Shaping a minibinder against an HxlR family regulator

This site on an HxlR family transcriptional regulator from Actinomycetes poses a problem of mixed chemistry. Its helices place nonpolar side chains beside polar ones, while its strands and loops are rich in arginine. A binder has to cover this surface while compensating the polar and charged groups for the water they lose.

The target sequence is: MDGSKIPDTSCSIHRTLGVLGERWTFLILREALGGATRFAEFRDALDVAPNLLTDRLNTLVEYGVMTREPYQEPGRRQRFSYHLTPAGRELQIVLGALLQWGDKWLPRPDGPSVLLRSDSDAPLHVAFLDPEGQEIAPEEVNAIRTAAYGL

The starting design, an 85-residue minibinder, is: RSEEEYWARNRDNFLDVLADEFEGSQDPNNPQDRANFAAAVREIAREIAGERQLARAFLAGVLEEYPEYLSPEAREEFREARRRL

Predicted starting complex, target first:
């Protein structure tokens, strides 16, 4: 898509920031992953200016991270709810990495306010895994340029 | 235009706040429910007052979509408030 927010660059991180690099965007996604779908739920959870919240949700819808879905009950005004797409749900791991980094490098005196747990109550963390599922230390991760680099 | 779509969505989002809060719990024939609804409208209008175009569109939407939830006095209050914006 030729979105005005997506820069013309080969760098996927830079293009991603065009959609996700604005203030409040990851906090909106946090609320959506926690089940928020109604504008009021995002508004009440976040102390964000009214026009800004709508603008951020519009961006997420425009770039396929969320959908804006009409719904109506008989005899009532049509309303809208916001839902993560499969692409949006894949950002859960990104939020997990942000949480993990923040807990380690920006700690609070009272410790972490949120813990990541599996359905069986096992502690979770974010890591690189090889094809056999073995955790790879960050020092052993290599970024390799392809022929597409710089195009 | 995207600007027109933005303002329409922003207006609708705040009308949805009213609907979410009062859906299934309000009787427009009950005076206390009308008063509670009008109070919520005032609270939202104060929250968005710094955005004059939005506040005006929101009040217009309330008057158009929810007249039965407002007393005649509240309707005139909101018409006057909109005119001042």
């Amino acid at each position: 898509m030729d979105g005005s927010k997506i820069p013309d660059t080969s760098c996927s991180i830079h293009r991603t920031l065009g959609v996700l690099g604005e203030r409040w965007t990851f906090l909106i996604l946090r609320e959506a992953l926690g089940g928020a779908t109604r504008f009021a739920e995002f508004r009440d959870a976040l102390d964000v200016a009214p026009n800004l919240l709508t603008d951020r949700l519009n961006t997420l819808v425009e770039y396929g991270v969320m959908t804006r879905e009409p719904y109506q009950e008989p005899g009532r005004r049509q309303r809208f709810s916001y839902h993560l797409t499969p692409a949006g749900r894949e950002l859960q791991i990104v939020l997990g990495a942000l949480l993990q980094w923040g807990d380690k490098w920006l700690p609070r005196p009272d410790g972490p306010s949120v813990l990541l747990r599996s359905d069986s109550d096992a502690p979770l963390h974010v890591a690189f895994l090889d094809p056999e599922g073995q955790e790879i230390a960050p020092e052993e991760v290599n970024a390799i340029r392809t022929a597409a680099y710089g195009l | 235009r995207s600007e027109e779509e933005y303002w329409a969505r922003n207006r609708d989002n705040f009308l949805d706040v009213l609907a979410d809060e009062f859906e299934g719990s309000q009787d427009p024939n009950n005076p206390q429910d009308r008063a509670n609804f009008a109070a919520a409208v005032r609270e939202i209008a104060r929250e968005i007052a710094g955005e004059r175009q939005l506040a005006r569109a929101f009040l217009a939407g309330v008057l158009e979509e929810y007249p039965e939830y407002l007393s005649p006095e509240a309707r005139e209050e909101f018409r006057e408030a909109r005119r001042r914006l």

All structures here, and all judgments of whether binding rises, falls or holds, are computed rather than measured. Each trial makes replacements in the parent, meaning the best binder so far, and is compared with it.

In trial 1, the predicted effect of p.Asn10Val is much weaker binding. Asn10, in the binder's first helix, rests against target Thr54 and hydrogen bonds to it. A valine side chain cannot make that bond, which may matter here, but the variant cannot be placed reliably on the target, so its contacts are unknown. The starting design remains the parent.

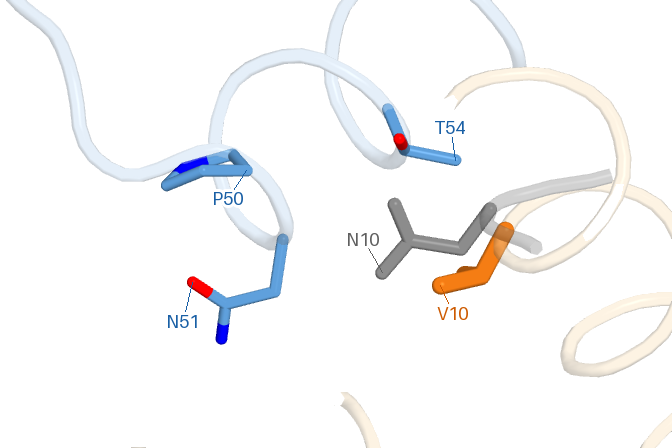
The p.Asn10Val replacement, with the old side chain gray, the new one orange, and target Pro50, Asn51 and Thr54 blue. Only one of the repeated predictions is pictured each time, with dashes for its possible hydrogen bonds; only those that persist from model to model count as bonds in the text.

After p.Tyr6Phe in trial 2, the binder is predicted to bind tighter. Tyr6, also in the first helix, lies against target Thr54 and Asp55 and hydrogen bonds to the backbone of target Asn51. Phenylalanine gives up that bond but fits against the same residues. Target Asn51 also gains contact with binder Trp7 and a hydrogen bond with binder Asn10, suggesting that the helix settles better without the hydroxyl. This becomes the parent.

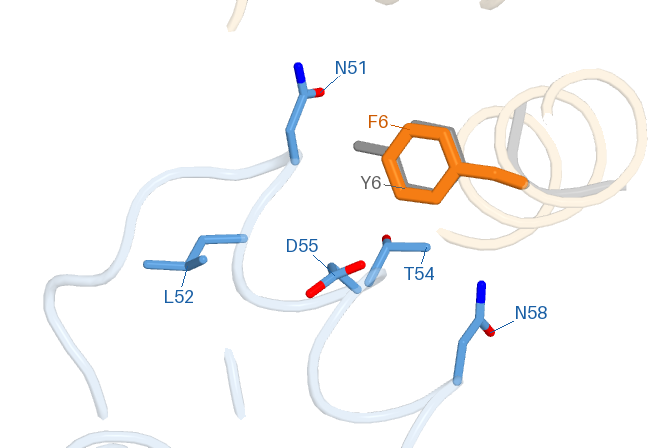
The p.Tyr6Phe replacement beside target Asn51, Thr54 and Asp55.

In trial 3, the predicted outcome of p.Asp16Trp is a large loss of target engagement. Asp16, in the first helix, forms a salt bridge with target Arg77, touches target Arg79 and accepts a hydrogen bond from the backbone of target Phe80. The variant has no dependable bound structure, but a bulky neutral ring is plausibly a poor substitute for a small carboxylate among arginines. Asp16 stays.

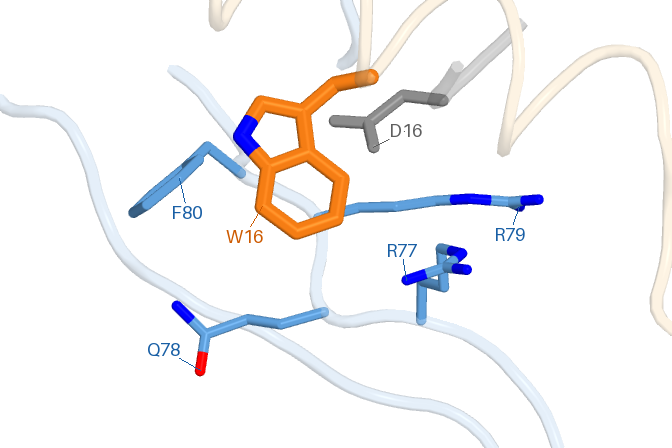
The p.Asp16Trp replacement near target Arg77, Arg79 and Phe80.

Trial 4 combines p.Arg9Gln, p.Asn10Val and p.Phe14Leu, which in silico are expected to raise affinity. All lie in the first helix. Gln9 keeps the hydrogen bond to target Asn58, adds contact with target Thr54 and removes a positive charge from beside target Arg68. Val10 trades hydrogen bonds for packing against target Pro50, Asn51 and Thr54. Leu14 still meets target Pro50 but no longer reaches target Phe39.

Meanwhile, binder Asp12 loses its salt bridges to target Arg68 and Arg77, and binder Asn13 its hydrogen bond to target Tyr82. All three replacements enter the parent, and none can be credited alone. Notice that the valine that fared badly in trial 1 now belongs to an improvement, so its effect probably depends on its neighbours.

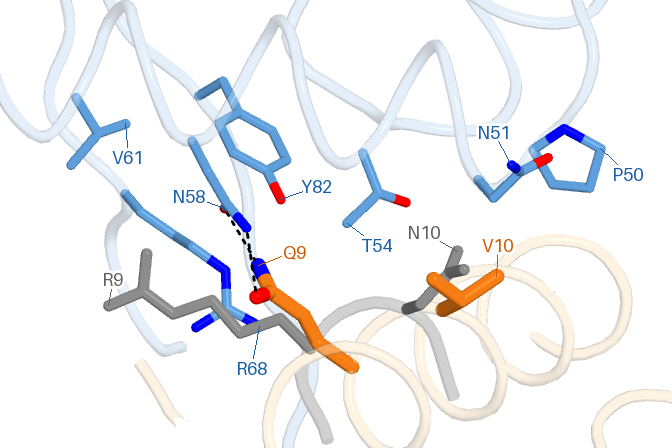
The p.Arg9Gln and p.Asn10Val replacements with target Pro50, Thr54, Asn58 and Arg68.

In trial 5, the computed effect of p.Trp7Ser, p.Glu23Leu and p.Ile44Trp is weaker binding. The small Ser7 loses the tryptophan's contact with target Asn51, and Leu23, in a binder loop, cannot keep the glutamate's salt bridge to target Arg76. Trp44, in the second helix, gains packing against target Arg43 and Pro50, apparently too little to compensate. The parent is retained.

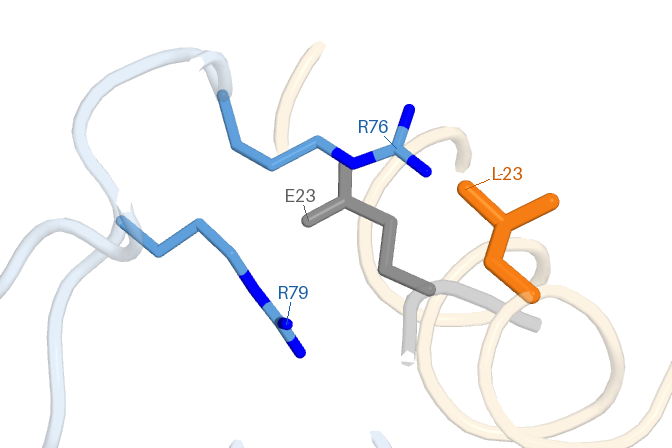
The p.Glu23Leu replacement near target Arg76 and Arg79.

After p.Gln9Glu, p.Val10Asn and p.Asn13Leu in trial 6, the binder is expected to bind far more loosely. In the parent these positions all meet target Thr54, with binder Asn13 hydrogen bonding to it while touching target Phe39. Leucine cannot supply that bond, but without a trustworthy model of the complex the blame cannot be divided. None is kept.

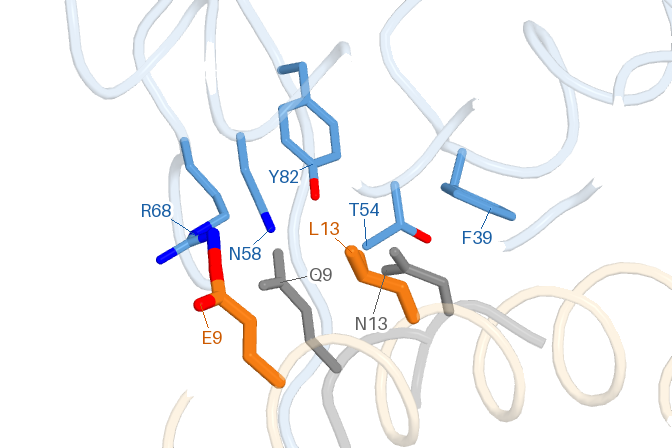
The p.Asn13Leu and p.Gln9Glu replacements with target Phe39, Thr54 and Asn58.

In trial 7, the predicted outcome of p.Tyr66His is improved engagement. This binder loop position is peripheral: tyrosine only grazes target Arg77, and histidine only grazes target Arg76. Binder Ala19 also loses its packing against target Arg79. The contacts do not explain the gain, but His66 is carried forward.

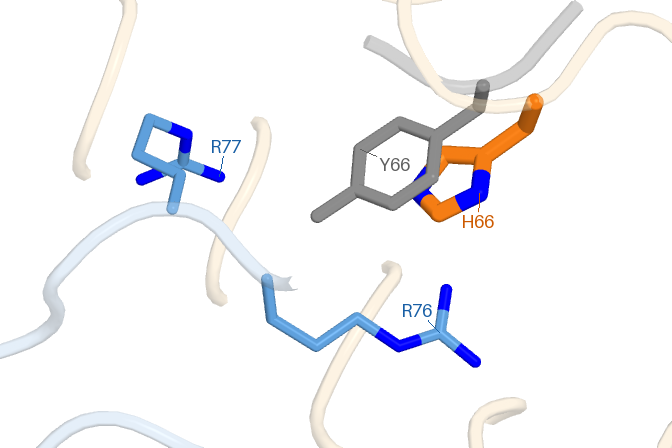
The p.Tyr66His replacement beside target Arg76 and Arg77.

In silico, p.Asp20Arg in trial 8 is expected to lower affinity sharply. Asp20, in the first helix, pairs with target Arg38 and Arg79. Arginine finds a new partner in target Asp44 but forfeits those bridges, and binder Glu23 parts from target Arg76. Reversing the charge probably unsettles this positive patch, and the parent keeps Asp20.

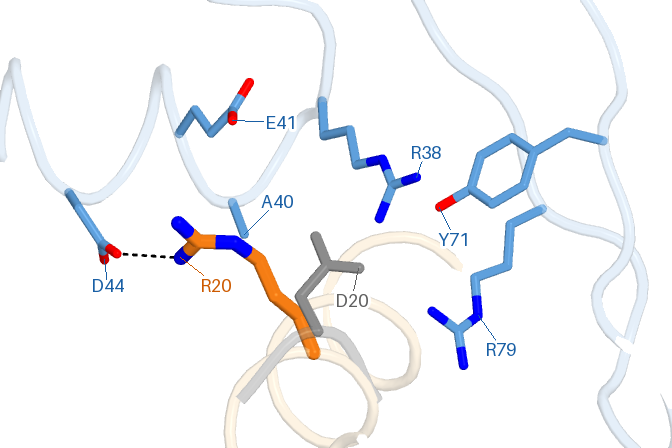
The p.Asp20Arg replacement among target Arg38, Ala40, Asp44 and Arg79.

In trial 9, the predicted effect of p.Leu15Phe is much weaker binding. Leu15, in the first helix, lies against target Arg77, whereas the larger phenylalanine hardly meets it. Binder Asp16 loses its salt bridge to that arginine too. Arginine has a hydrocarbon stem as well as a charged tip, so leucine may help hold it in place for pairing. Leu15 stays.

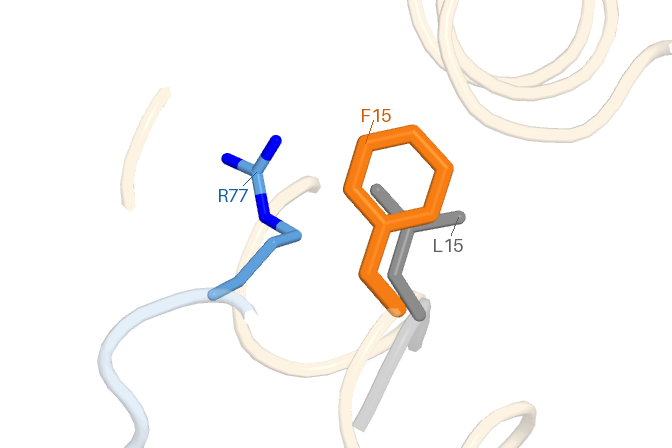
The p.Leu15Phe replacement next to target Arg77.

After p.Ala19Gly in trial 10, the binder is predicted to bind about as before. Either residue at this first-helix position merely brushes target Arg79, so there seems little to lose. Among other shifts, binder Glu68 gains a salt bridge to target Arg76 and binder Asp20 loses contact with target Ala40. With no clear advantage, the replacement is not adopted.

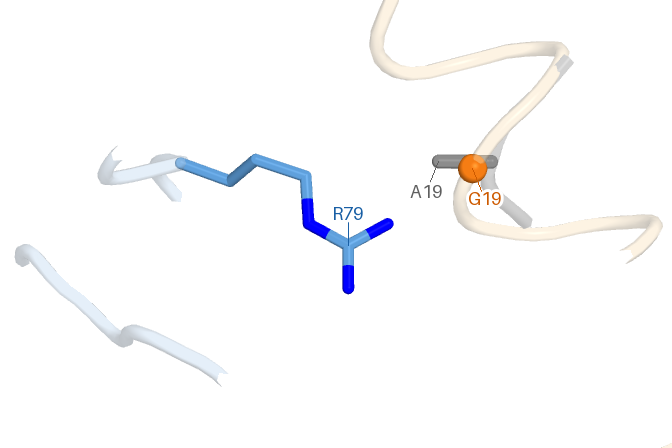
The p.Ala19Gly replacement next to target Arg79.

In trial 11, the predicted outcome of p.Arg1Tyr, p.Asp12Glu and p.His66Val is a large loss of engagement. At the binder's amino terminus, Tyr1 touches target Asn58 without the hydrogen bond that arginine makes. Val66 has no lasting contact with the target. Glu12, in the first helix, gains a salt bridge to target Arg68 and packing against target Phe80, a reminder that added contacts need not mean a better design. The cause is not isolated, and the parent stands.

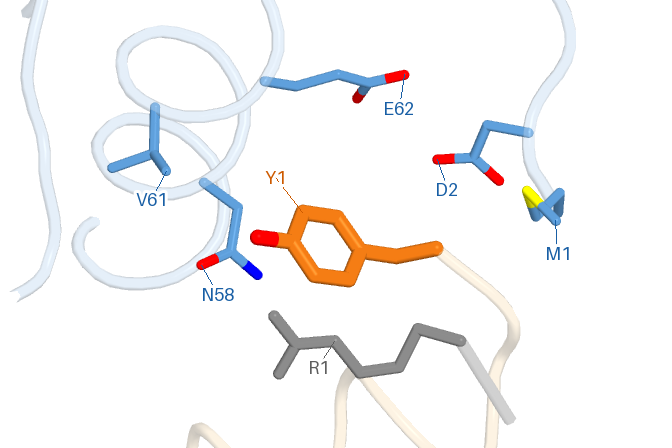
The p.Arg1Tyr replacement near target Asn58, Val61 and Glu62.

In silico, p.Asp12Gln in trial 12 is expected to lower affinity greatly. Asp12 only skims target Arg77, while glutamine settles against target Phe80. However, binder Gln9, Leu15 and Asp20 lose their packing against target Thr54, Arg77 and Ala40, respectively. The helix may shift when a longer side chain reaches target Phe80, as Glu12 also does in trial 11, and the lost negative charge may add to the cost. Asp12 is retained.

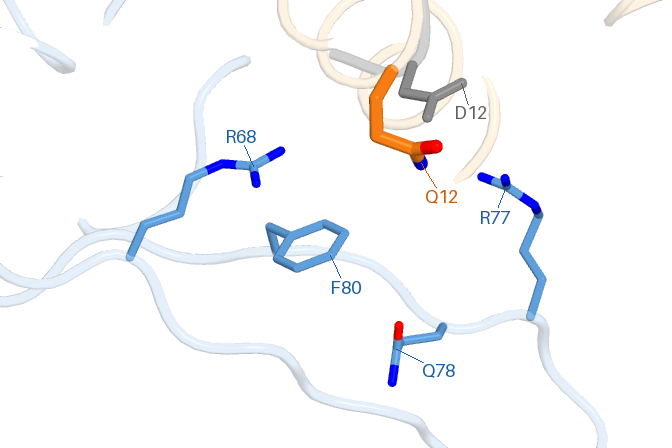
The p.Asp12Gln replacement with target Arg68, Arg77 and Phe80.

In trial 13, the computed effect of p.Gln9Glu, p.Val10Asn and p.Glu65Asp is much weaker binding. Glu9 lacks the hydrogen bond to target Asn58, and Asn10 bonds to target Thr54 but leaves target Pro50. In the third helix, Asp65 loses the glutamate's salt bridge to target Arg77, presumably because it is a carbon shorter. Binder Phe6 also loses its packing. Any of these could contribute, and the set is discarded.

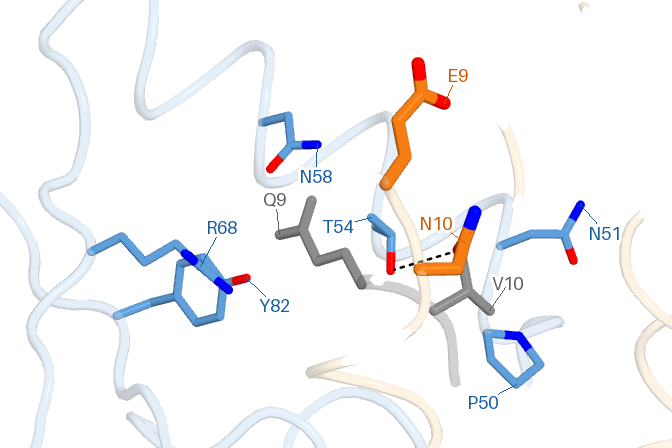
The p.Val10Asn and p.Gln9Glu replacements with target Pro50, Asn51, Thr54 and Asn58.

After p.Leu15Gly in trial 14, the binder is expected to bind far more loosely. Glycine has no side chain to lay against target Arg77, and binder Glu23 loses its hold on target Arg76. Glycine may also destabilize the helix, but lost packing against target Arg77 is a plausible explanation that fits phenylalanine as well. The parent keeps Leu15.

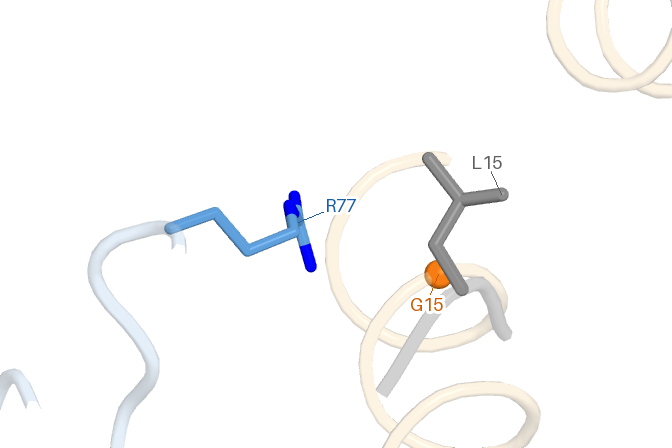
The p.Leu15Gly replacement next to target Arg77.

In trial 15, the predicted outcome of p.Val10Gln is a large loss of engagement. Glutamine still meets target Asn51 and Thr54 but misses target Pro50, and binder Trp7 comes away from target Asn51. This single replacement suggests that, in the present parent, a compact nonpolar side chain suits the proline ring better than a polar amide. Val10 stays.

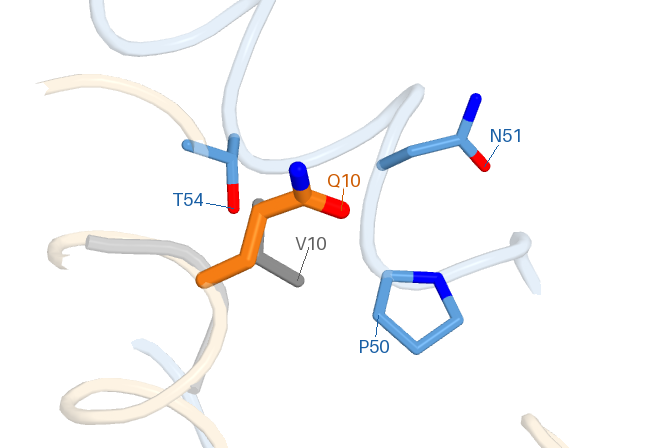
The p.Val10Gln replacement beside target Pro50, Asn51 and Thr54.

Trial 16 combines p.Arg1Met, p.Phe6Tyr and p.Trp7Leu, which in silico are expected to lower affinity. Binder Met1 loses the hydrogen bond to target Asn58, and Leu7 the contact with target Asn51. Tyr6 hydrogen bonds to target Asp55 and the backbone of target Asn51 but no longer rests on target Thr54. This agrees with trial 2, although the tyrosine's share is not isolated here. The parent is unchanged.

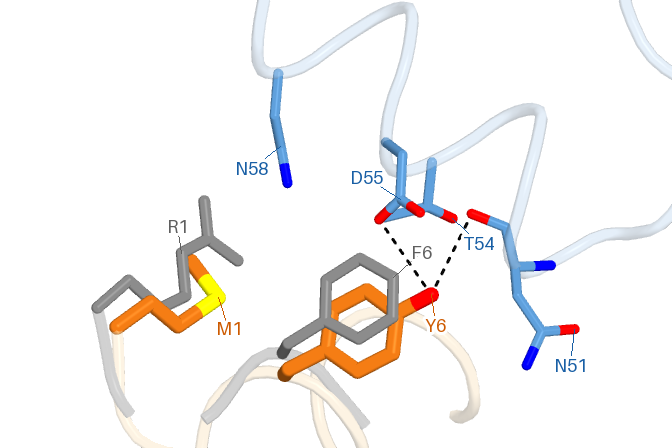
The p.Phe6Tyr and p.Arg1Met replacements with target Asn51, Thr54, Asp55 and Asn58.

The best design overall comes from trial 7 and carries p.Tyr6Phe, p.Arg9Gln, p.Asn10Val, p.Phe14Leu and p.Tyr66His. It is predicted to bind far better than the starting design, and its interface is modelled with confidence.

Its sequence is: RSEEEFWAQVRDNLLDVLADEFEGSQDPNNPQDRANFAAAVREIAREIAGERQLARAFLAGVLEEHPEYLSPEAREEFREARRRL

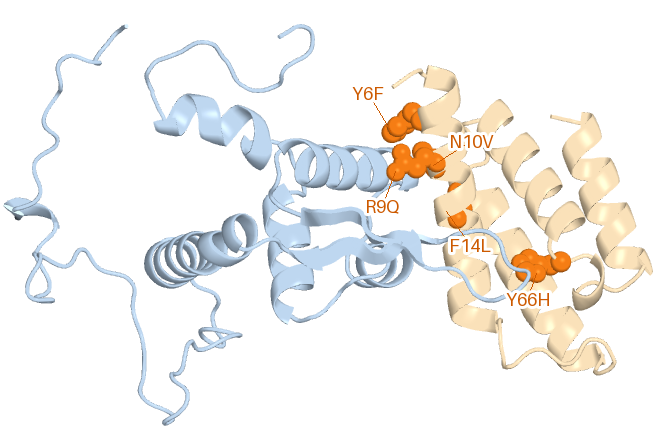
The whole final complex, with the target pale blue, the binder pale orange and side chains that differ from the start as orange spheres.

The predictions favor a binder whose first helix presents two kinds of surface. Against target Pro50, Asn51, Thr54 and Asp55, they favor close nonpolar packing from binder Phe6, Trp7, Val10 and Leu14, with valine favored only in the company of the other replacements. Nearby, binder Arg1 and Gln9 hydrogen bond to target Asn58 and binder Asn13 to target Thr54, while binder Val17 covers target Phe39, Ala40 and Arg43.

Facing target Arg38, Arg76, Arg77 and Arg79, the predictions favor carboxylates of suitable reach at binder Asp16, Asp20, Glu23 and Glu65, supported by Leu15, while binder Glu47 pairs with target Arg43. At the binder's margins they prefer Asp12 and, for unclear reasons, His66. They disfavor exchanging the central acids for bulky or positive residues, putting phenylalanine or glycine at binder position 15, and giving up established packing for a new polar contact.